A nanobody against the divalent-cation tolerance protein CutA

The target is CutA from Sphingomonas sp. Leaf33: MATIALVHVTFADAAEAERIGSTMIAERLAACVAIHPPCRSIYRWAGKVERGQEVPATFKTAGMRAERLRAAILRLHSFELPVIETVIAEVDAAVERWVGEAIS

The starting binder is a 117-residue nanobody: QVQLVESGGGLVQAGGSLRLSCAASGIDLRIYLMAWYRQDPGKQRALVARILDEEYTTYDDSVKGRFTISRDNAKNTVHLQMNSLKPEDTAVYYCNAFFIKDLEDYWGQGTQVTVSS

Modelled complex:
């Protein structure tokens, strides 16, 4: 049984998702990023319920790299308080090796 | 050996303009996230504008439409064009270089901007 980290985050728009996503891959902080279709968001902010559109993205990286990836995304992110979530996922050993090689 | 040197600050009347410059040595600006921050007395430094490349810039809401960040790769400089200045823009402005790969920050010593009515 092998594991990797999935790092979930939403971006303000597709351009931000693409730019930050491609940067994380180029810097070897993540093996890949899936940029999803825009979603509608409903959230409470500053005492009000707000509505907007966000672009979800999922990065795959090694468990030991996840905190550095999160910190880099946080620094580049346009939101005041981006929610960046890390989930440990069970994968085939070949996938774990691929991820490890991609970020070495 | 990384050095960032700010210039272009000073005293200006409300409604006026200033152009801040940040000259970098010991680094290639193209591989850094470059930014301008400001610091009000008694407060933490706050982001004003940042640039990864010509297609990816971010501005604090209070300066959108008035300030423009830009990069001159040939001169290894970053600029902040500050138009329609207001007294509340008065602060020390700092140049920042962030090396994404190593999560390392470099800072200039700051340049004072004072906007009088």
């Amino acid at each position: 049984m092998a594991t990797i980290a999935l790092v979930h985050v939403t971006f303000a728009d597709a351009a931000e998702a693409e730019r930050i996503g491609s940067t994380m891959i180029a810097e070897r902080l993540a093996a890949c990023v899936a940029i999803h279709p825009p979603c509608r968001s409903i959230y409470r902010w500053a005492g009000k319920v707000e509505r907007g559109q966000e672009v979800p993205a999922t990065f795959k990286t090694a468990g030991m790299r996840a905190e550095r990836l999160r910190a880099a995304i946080l620094r580049l992110h346009s939101f005041e308080l981006p929610v960046i979530e890390t989930v440990i996922a069970e994968v085939d050993a070949a996938v774990e090796r691929w991820v490890g090689e991609a970020i070495s | 050996q990384v050095q960032l040197v700010e210039s272009g600050g000073g005293l200006v009347q409300a409604g006026g303009s200033l152009r801040l410059s940040c000259a970098a040595s010991g680094i290639d600006l193209r591989i850094y996230l470059m930014a301008w921050y400001r610091q009000d007395p008694g407060k933490q430094r706050a982001l004003v504008a940042r640039i990864l490349d010509e297609e990816y810039t971010t501005y604090d809401d209070s300066v959108k439409g008035r300030f423009t960040i830009s990069r001159d790769n040939a001169k290894n400089t970053v600029h902040l064009q500050m138009n329609s200045l207001k007294p509340e823009d008065t602060a020390v402005y700092y140049c920042n270089a962030f090396f994404i790969k190593d999560l390392e920050d470099y800072w200039g010593q700051g340049t004072q901007v004072t906007v009088s009515s």

The site is largely helical. On the target, A15, E16, R19, I20, T23, M24 and E27 form one stretch and R68, A71, A72, R75 and L76 another, with L29, H77 and S78 in loops. The nanobody starts with CDR2 against R19 and the backbone around L76, and CDR3 along the stretch from R68 to L76. Numbering is sequential along each chain, not by an antibody scheme. All structures and outcomes here come from computational prediction, and none from experiment.

The first design makes the binder changes L52V, Y56I and D102N. L52 rests on the target's R19, and D102 grazes R68. Y56 lies across E16, R19 and I20 and hydrogen-bonds to the L76 backbone. Predicted affinity falls sharply, and the binder can no longer be placed reliably. Trimming two CDR2 side chains together may remove too much support, but the changes cannot be separated.

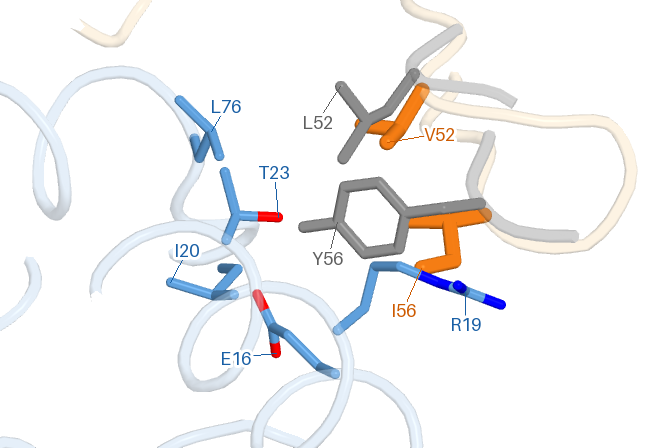
Y56I and L52V laid onto the earlier pose near the target's E16, R19, I20 and L76, with old side chains gray, new ones orange and target residues blue. Each close-up shows one of several predicted models, with close polar atoms joined by dashes; the description keeps to bonds found in a majority of the models.

Next is L103D, replacing a leucine that sits against the target's R68, A71 and A72. This design ranks far lower, and its binding mode is uncertain. Although aspartate might pair with R68, the two alanines offer a charge no compensation for leaving water, so the patch probably prefers hydrocarbon.

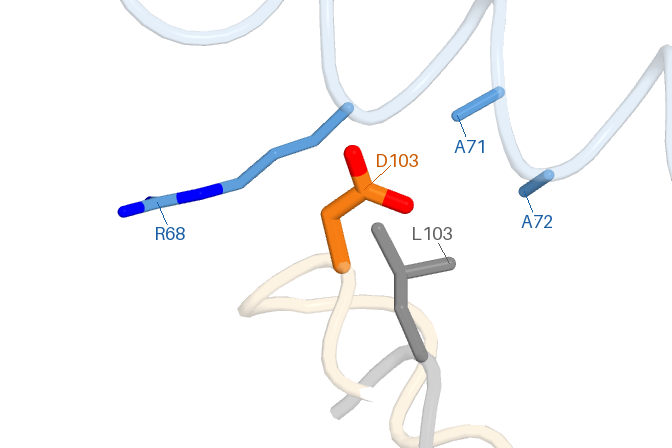
L103D beside the target's R68, A71 and A72.

I100Y changes a CDR3 residue that touches the target's L76. Predicted affinity decreases steeply, leaving no dependable model of the complex. The likeliest explanation is that the space beside L76 cannot take an aromatic ring.

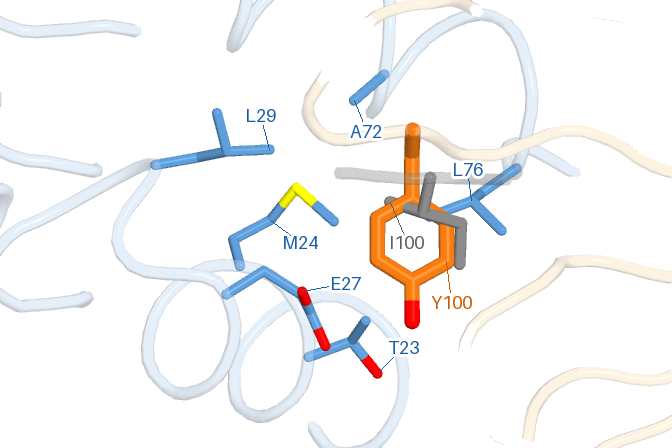
I100Y among the target's T23, M24, E27, L29, A72 and L76.

Y32N alters a CDR1 residue with no consistent target contact. Predicted affinity rises, and this becomes the working design. N32 makes no steady contact either, but the binder's I31 and K101 now reach the target's E27, I31 with a backbone hydrogen bond, while L33 loosens from L76. The effect looks indirect, perhaps a resettling of the loops once the ring is gone.

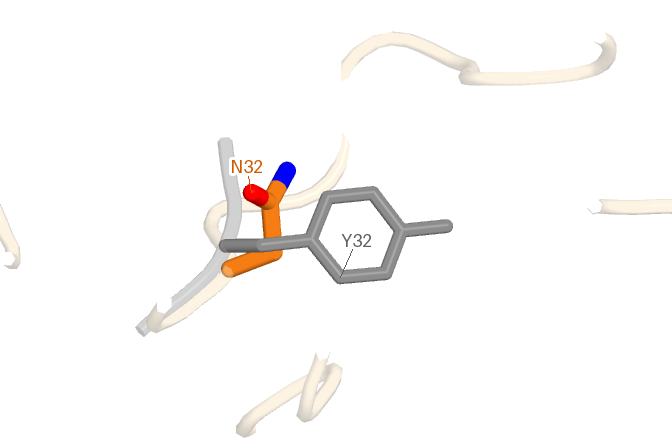
Y32N, with no target residue close enough to draw.

R30K and L33F come together, at residues that only brush the target's E27 and L76, respectively. The pair ranks much lower. F33 does engage R75 and L76, and the binder's I100 reaches E27, but I31 and K101 lose their hold on E27, and K30 has no steady partner. The larger ring may shift CDR1, although R30K could share the blame.

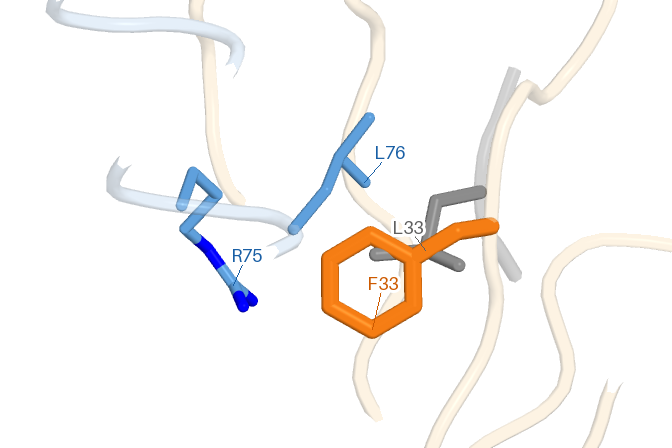
L33F next to the target's R75 and L76.

The next design combines Y56V, T58N and I100V. Y56 currently touches the target's R19 and bonds to the L76 backbone, T58 has no regular partner, and I100 contacts L76. Predicted affinity increases, and all three changes join the working design. V56 lies against A15, E16 and R19, N58 skims S78, and V100 nestles among T23, M24, E27 and L76. The binder's L52 gains I20, and L33 and F98 gain L76, although I31 leaves E27 and R50 loses its bond to the R75 backbone. Smaller side chains may let the surfaces sit closer, but no single change can be credited.

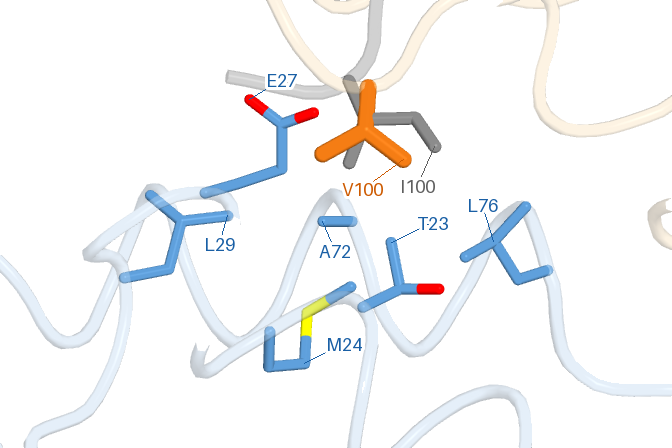
I100V among the target's T23, M24, E27, L29, A72 and L76.

L52P, F98Y and L103Q follow. L52 covers the target's R19 and I20, F98 lies on R75 and L76, and L103 meets R68 and A72. There is a large drop in predicted affinity. Y98 keeps the old contacts, and Q103 hydrogen-bonds to the R68 backbone but leaves A72. P52 gives up R19 and I20, and V56 slips off A15 and E16. The new hydrogen bond apparently cannot repay the lost nonpolar contact.

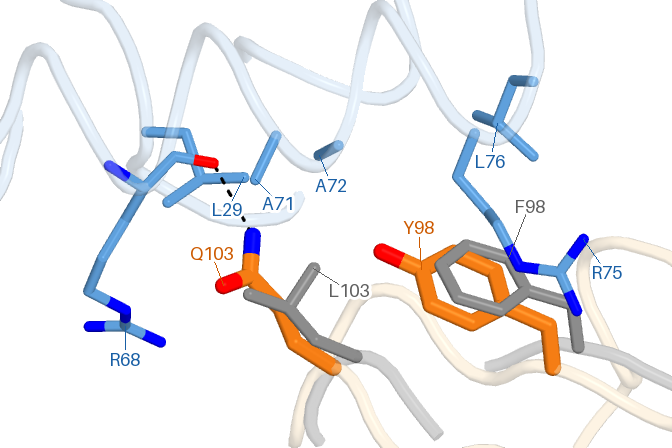
L103Q and F98Y near the target's R68, A72, R75 and L76.

Another design makes E55S, F98W and D105H. E55 is at the fringe of the target's R19, F98 contacts R75 and L76, and D105 forms a salt bridge with R75. It ranks far below the working design, with no trustworthy placement. Removing the counter-charge to R75 while enlarging the ring beside it is a plausible cause.

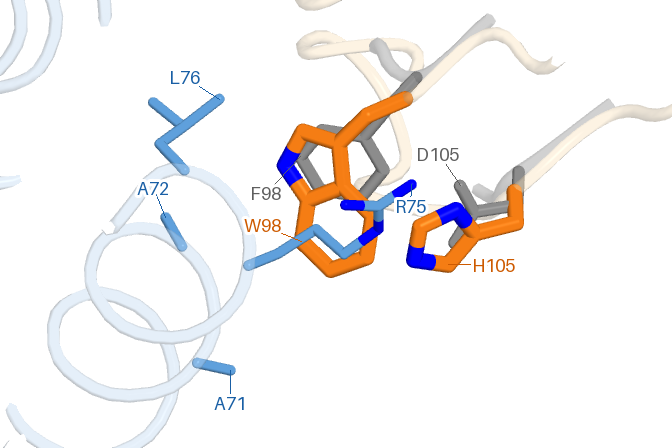
F98W and D105H laid onto the earlier pose near the target's A71, A72, R75 and L76.

D53L and L103F replace the aspartate that pairs with the target's R19 and the leucine on R68 and A72. Predicted affinity falls a long way, and the model settles on no clear complex. Leucine cannot make the salt bridge, and phenylalanine may be too large for its patch. Either could be enough.

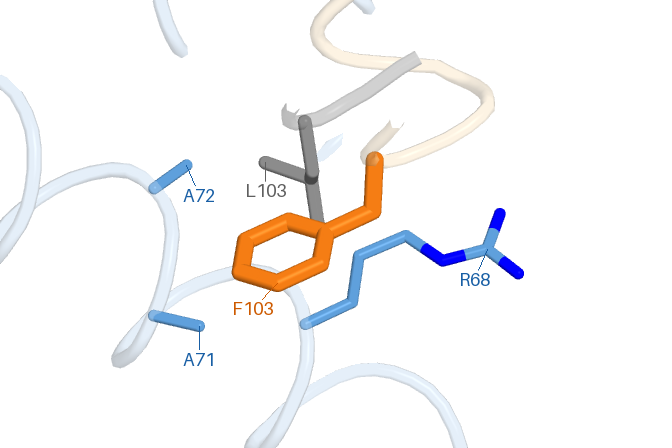
L103F beside the target's R68, A71 and A72.

The binder changes L29F and T57I involve two residues without lasting target contacts. This design ranks higher, so both are carried forward. Neither new side chain engages the target steadily, and the contacts do not explain the gain.

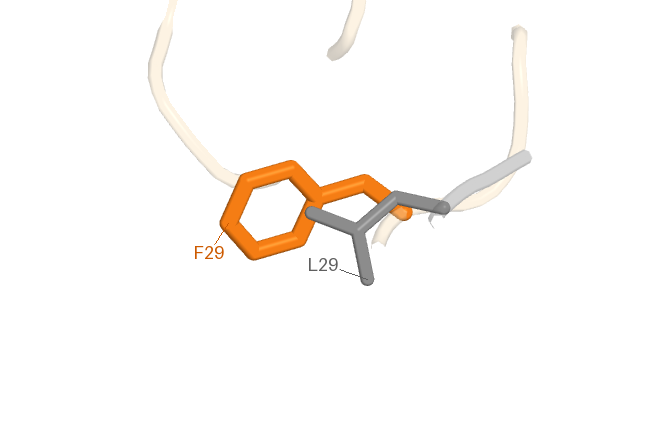
The binder's L29F, with no target residue within drawing range.

V56T and L103I are conservative changes, at the valine on the target's A15, E16 and R19 and the leucine on R68 and A72. Predicted affinity decreases. I103 preserves the leucine's contacts, whereas T56 keeps only E16. That points tentatively to position 56, where a hydroxyl replaces a methyl group that probably suited A15 and the aliphatic stem of R19.

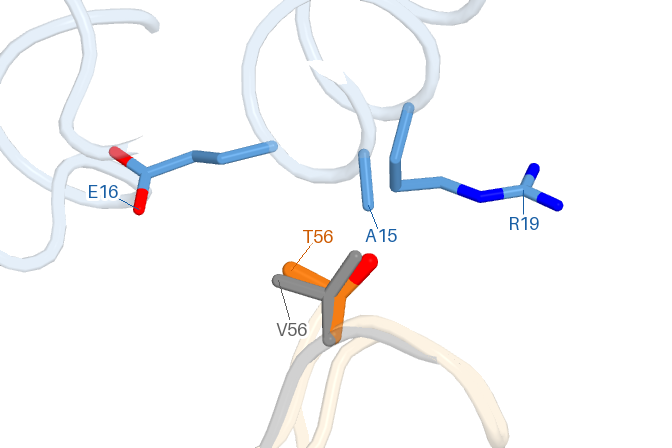
V56T against the target's A15, E16 and R19.

V100F and L103R are then tried together. V100 touches the target's M24, E27 and L76, and L103 still meets R68 and A72. The result ranks far lower and cannot be positioned with any certainty. A ring at 100 echoes the earlier tyrosine, and R103 would put a positive charge beside R68, so crowding and repulsion may both contribute.

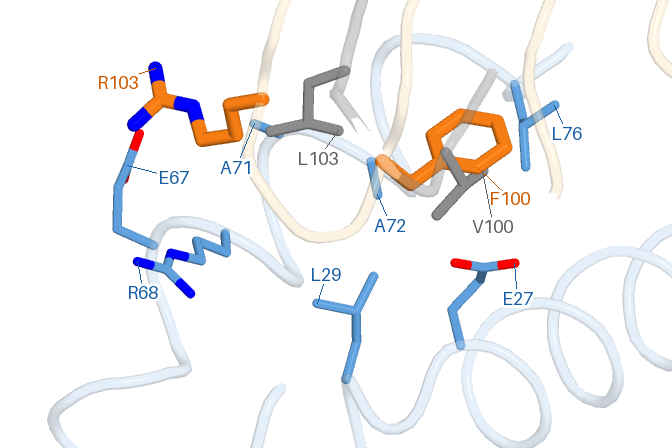
V100F and L103R near the target's E27, R68, A72 and L76.

The next changes are N32P, L52I and K101S. N32 lightly touches the target's T23, E27 and L76, L52 covers R19 and I20, and the K101 backbone hydrogen-bonds to R68. Predicted affinity falls heavily. S101 retains that bond, but P32 has no steady contact and I52 loses I20. The binder's E55 gains a salt bridge to R19, while D53 fits less closely there and R50 trades its backbone bond from L76 to R75. Branching nearer the backbone at 52 may unseat CDR2, though proline could also disturb CDR1.

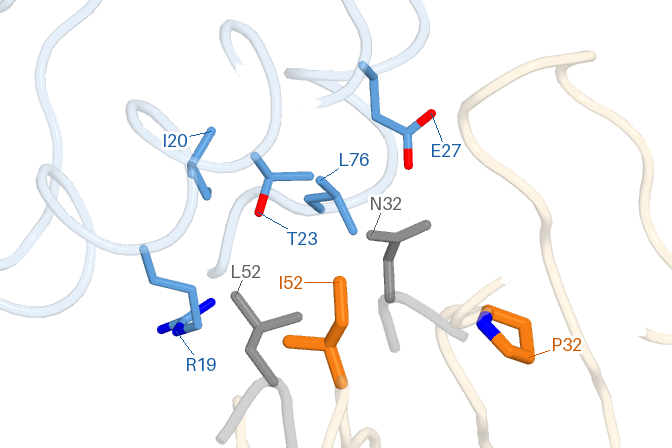
L52I and N32P near the target's R19, I20, T23, E27 and L76.

L52F, on its own, replaces the same leucine over the target's R19 and I20. The design ranks lower. F52 keeps both contacts and adds L76, so touching more of the target is not sufficient. Leucine's shape presumably fits better than a rigid ring.

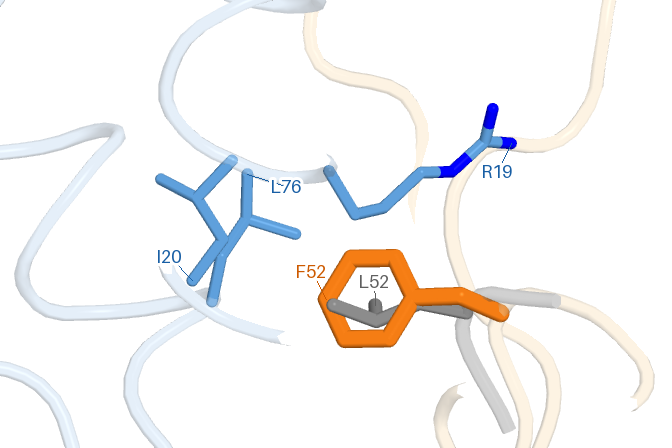
L52F with the target's R19, I20 and L76.

L33I, V100K and D102V come next. L33 is in marginal contact with the target's R75 and L76, as is D102 with R68, while V100 sits among M24, E27 and L76. Predicted affinity decreases greatly, and no reliable arrangement emerges. Lysine is the main suspect: despite the nearby E27, it brings length and charge to a seemingly snug, largely nonpolar spot.

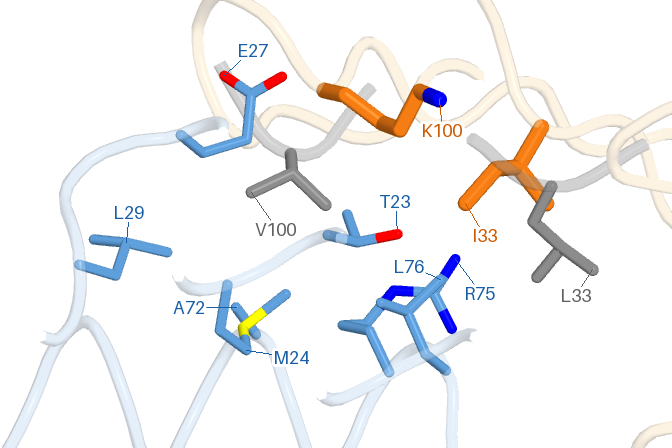
V100K and L33I near the target's M24, E27, R75 and L76.

L52V is now paired with D102E, changing the leucine on the target's R19 and I20 and the aspartate at the edge of R68. This ranks much lower. E102 remains peripheral, and V52 touches L76 in place of R19 and I20. V56 loses A15 and E16, and K101 loses its bond to R68, although E55 gains a salt bridge with R19. Valine seems too short to hold CDR2 in position.

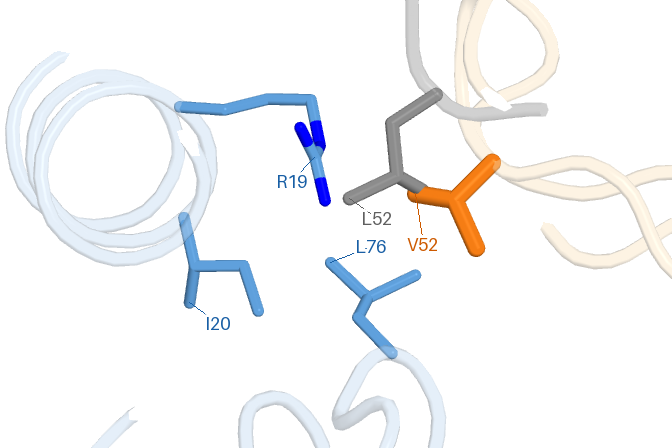
L52V near the target's R19, I20 and L76.

N32Y and N58T restore two starting residues, alongside V56L. N32 brushes the target's T23, E27 and L76, N58 brushes S78, and V56 contacts A15, E16 and R19. The fall in predicted affinity is large. Y32 and T58 find no steady partners, L56 keeps only R19, and the binder's L52 comes away from R19 and I20. The longer side chain at 56 may lift CDR2, and restoring Y32 probably undoes an earlier gain.

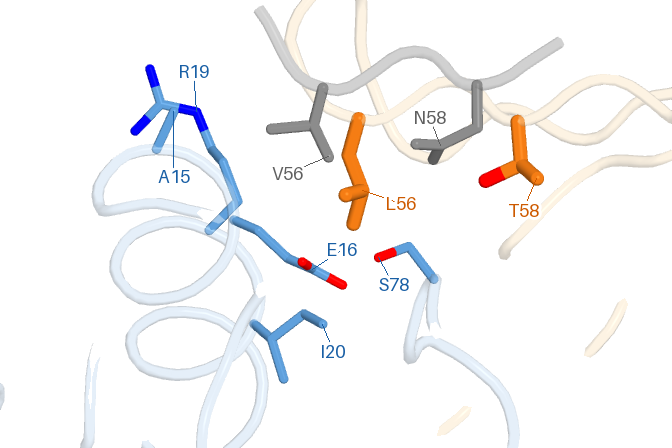
V56L and N58T near the target's A15, E16, R19, I20 and S78.

L33V, D102G and L103G shorten three side chains. L33 grazes the target's R75 and L76, D102 grazes R68, and L103 rests on R68 and A72. The design ranks far lower. V33 and R50 now lie against L76, but V100 loses it, and neither glycine holds a contact. Adjacent glycines probably loosen CDR3 as well as uncovering the leucine's patch.

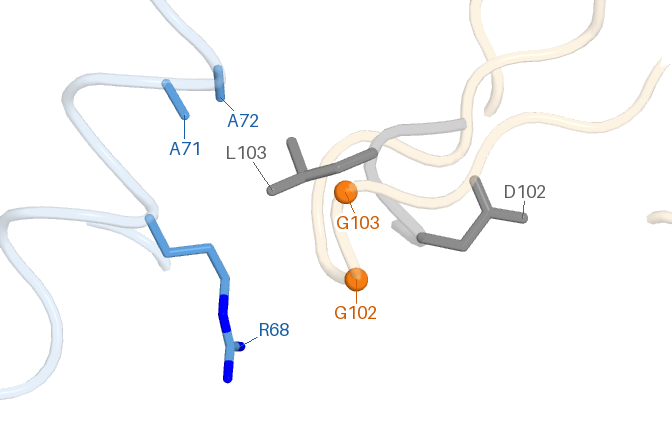
L103G and D102G beside the target's R68, A71 and A72.

The best design overall carries L29F, Y32N, Y56V, T57I, T58N and I100V. It ranks far above the start, and its interface is modelled with confidence: QVQLVESGGGLVQAGGSLRLSCAASGIDFRINLMAWYRQDPGKQRALVARILDEEVINYDDSVKGRFTISRDNAKNTVHLQMNSLKPEDTAVYYCNAFFVKDLEDYWGQGTQVTVSS

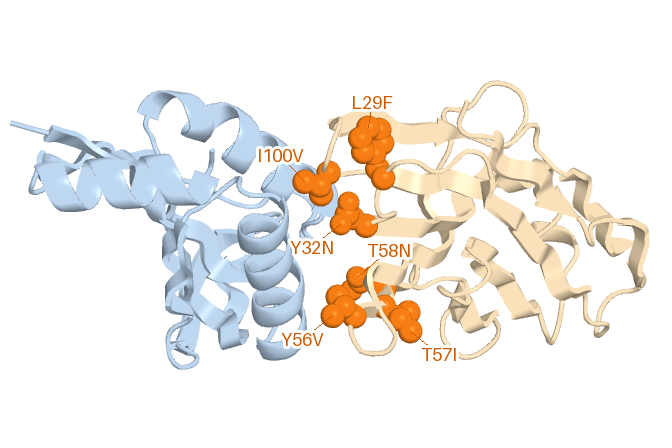
The whole final complex, with the target pale blue, the binder pale orange and side chains that differ from the start as orange spheres.

Against this target, the predictions favor closely fitted aliphatic side chains flanked by acidic partners for its arginines. In CDR2, that means leucine at 52 over R19 and I20, valine at 56 against A15, E16 and R19, and D53 paired with R19. The binder's R50 bonds to the backbone of L76 and H77, despite lying near the like charge of R75. In CDR3, F98 covers R75 and L76, N96 and D105 make polar bonds to R75, and the K101 backbone bonds to R68. A small nonpolar residue suits 100, between M24, E27 and L76, and leucine suits 103, on R68 and A72. Asparagine is preferred to tyrosine at 32, probably indirectly.

The predictions argue against rings at 52 and 100 and an acid at 103. They also disfavor shortening 52, lengthening V56 or making it polar, putting a positive charge at 100 or 103, and removing the acids at 53 and 105, though that evidence comes from combined changes.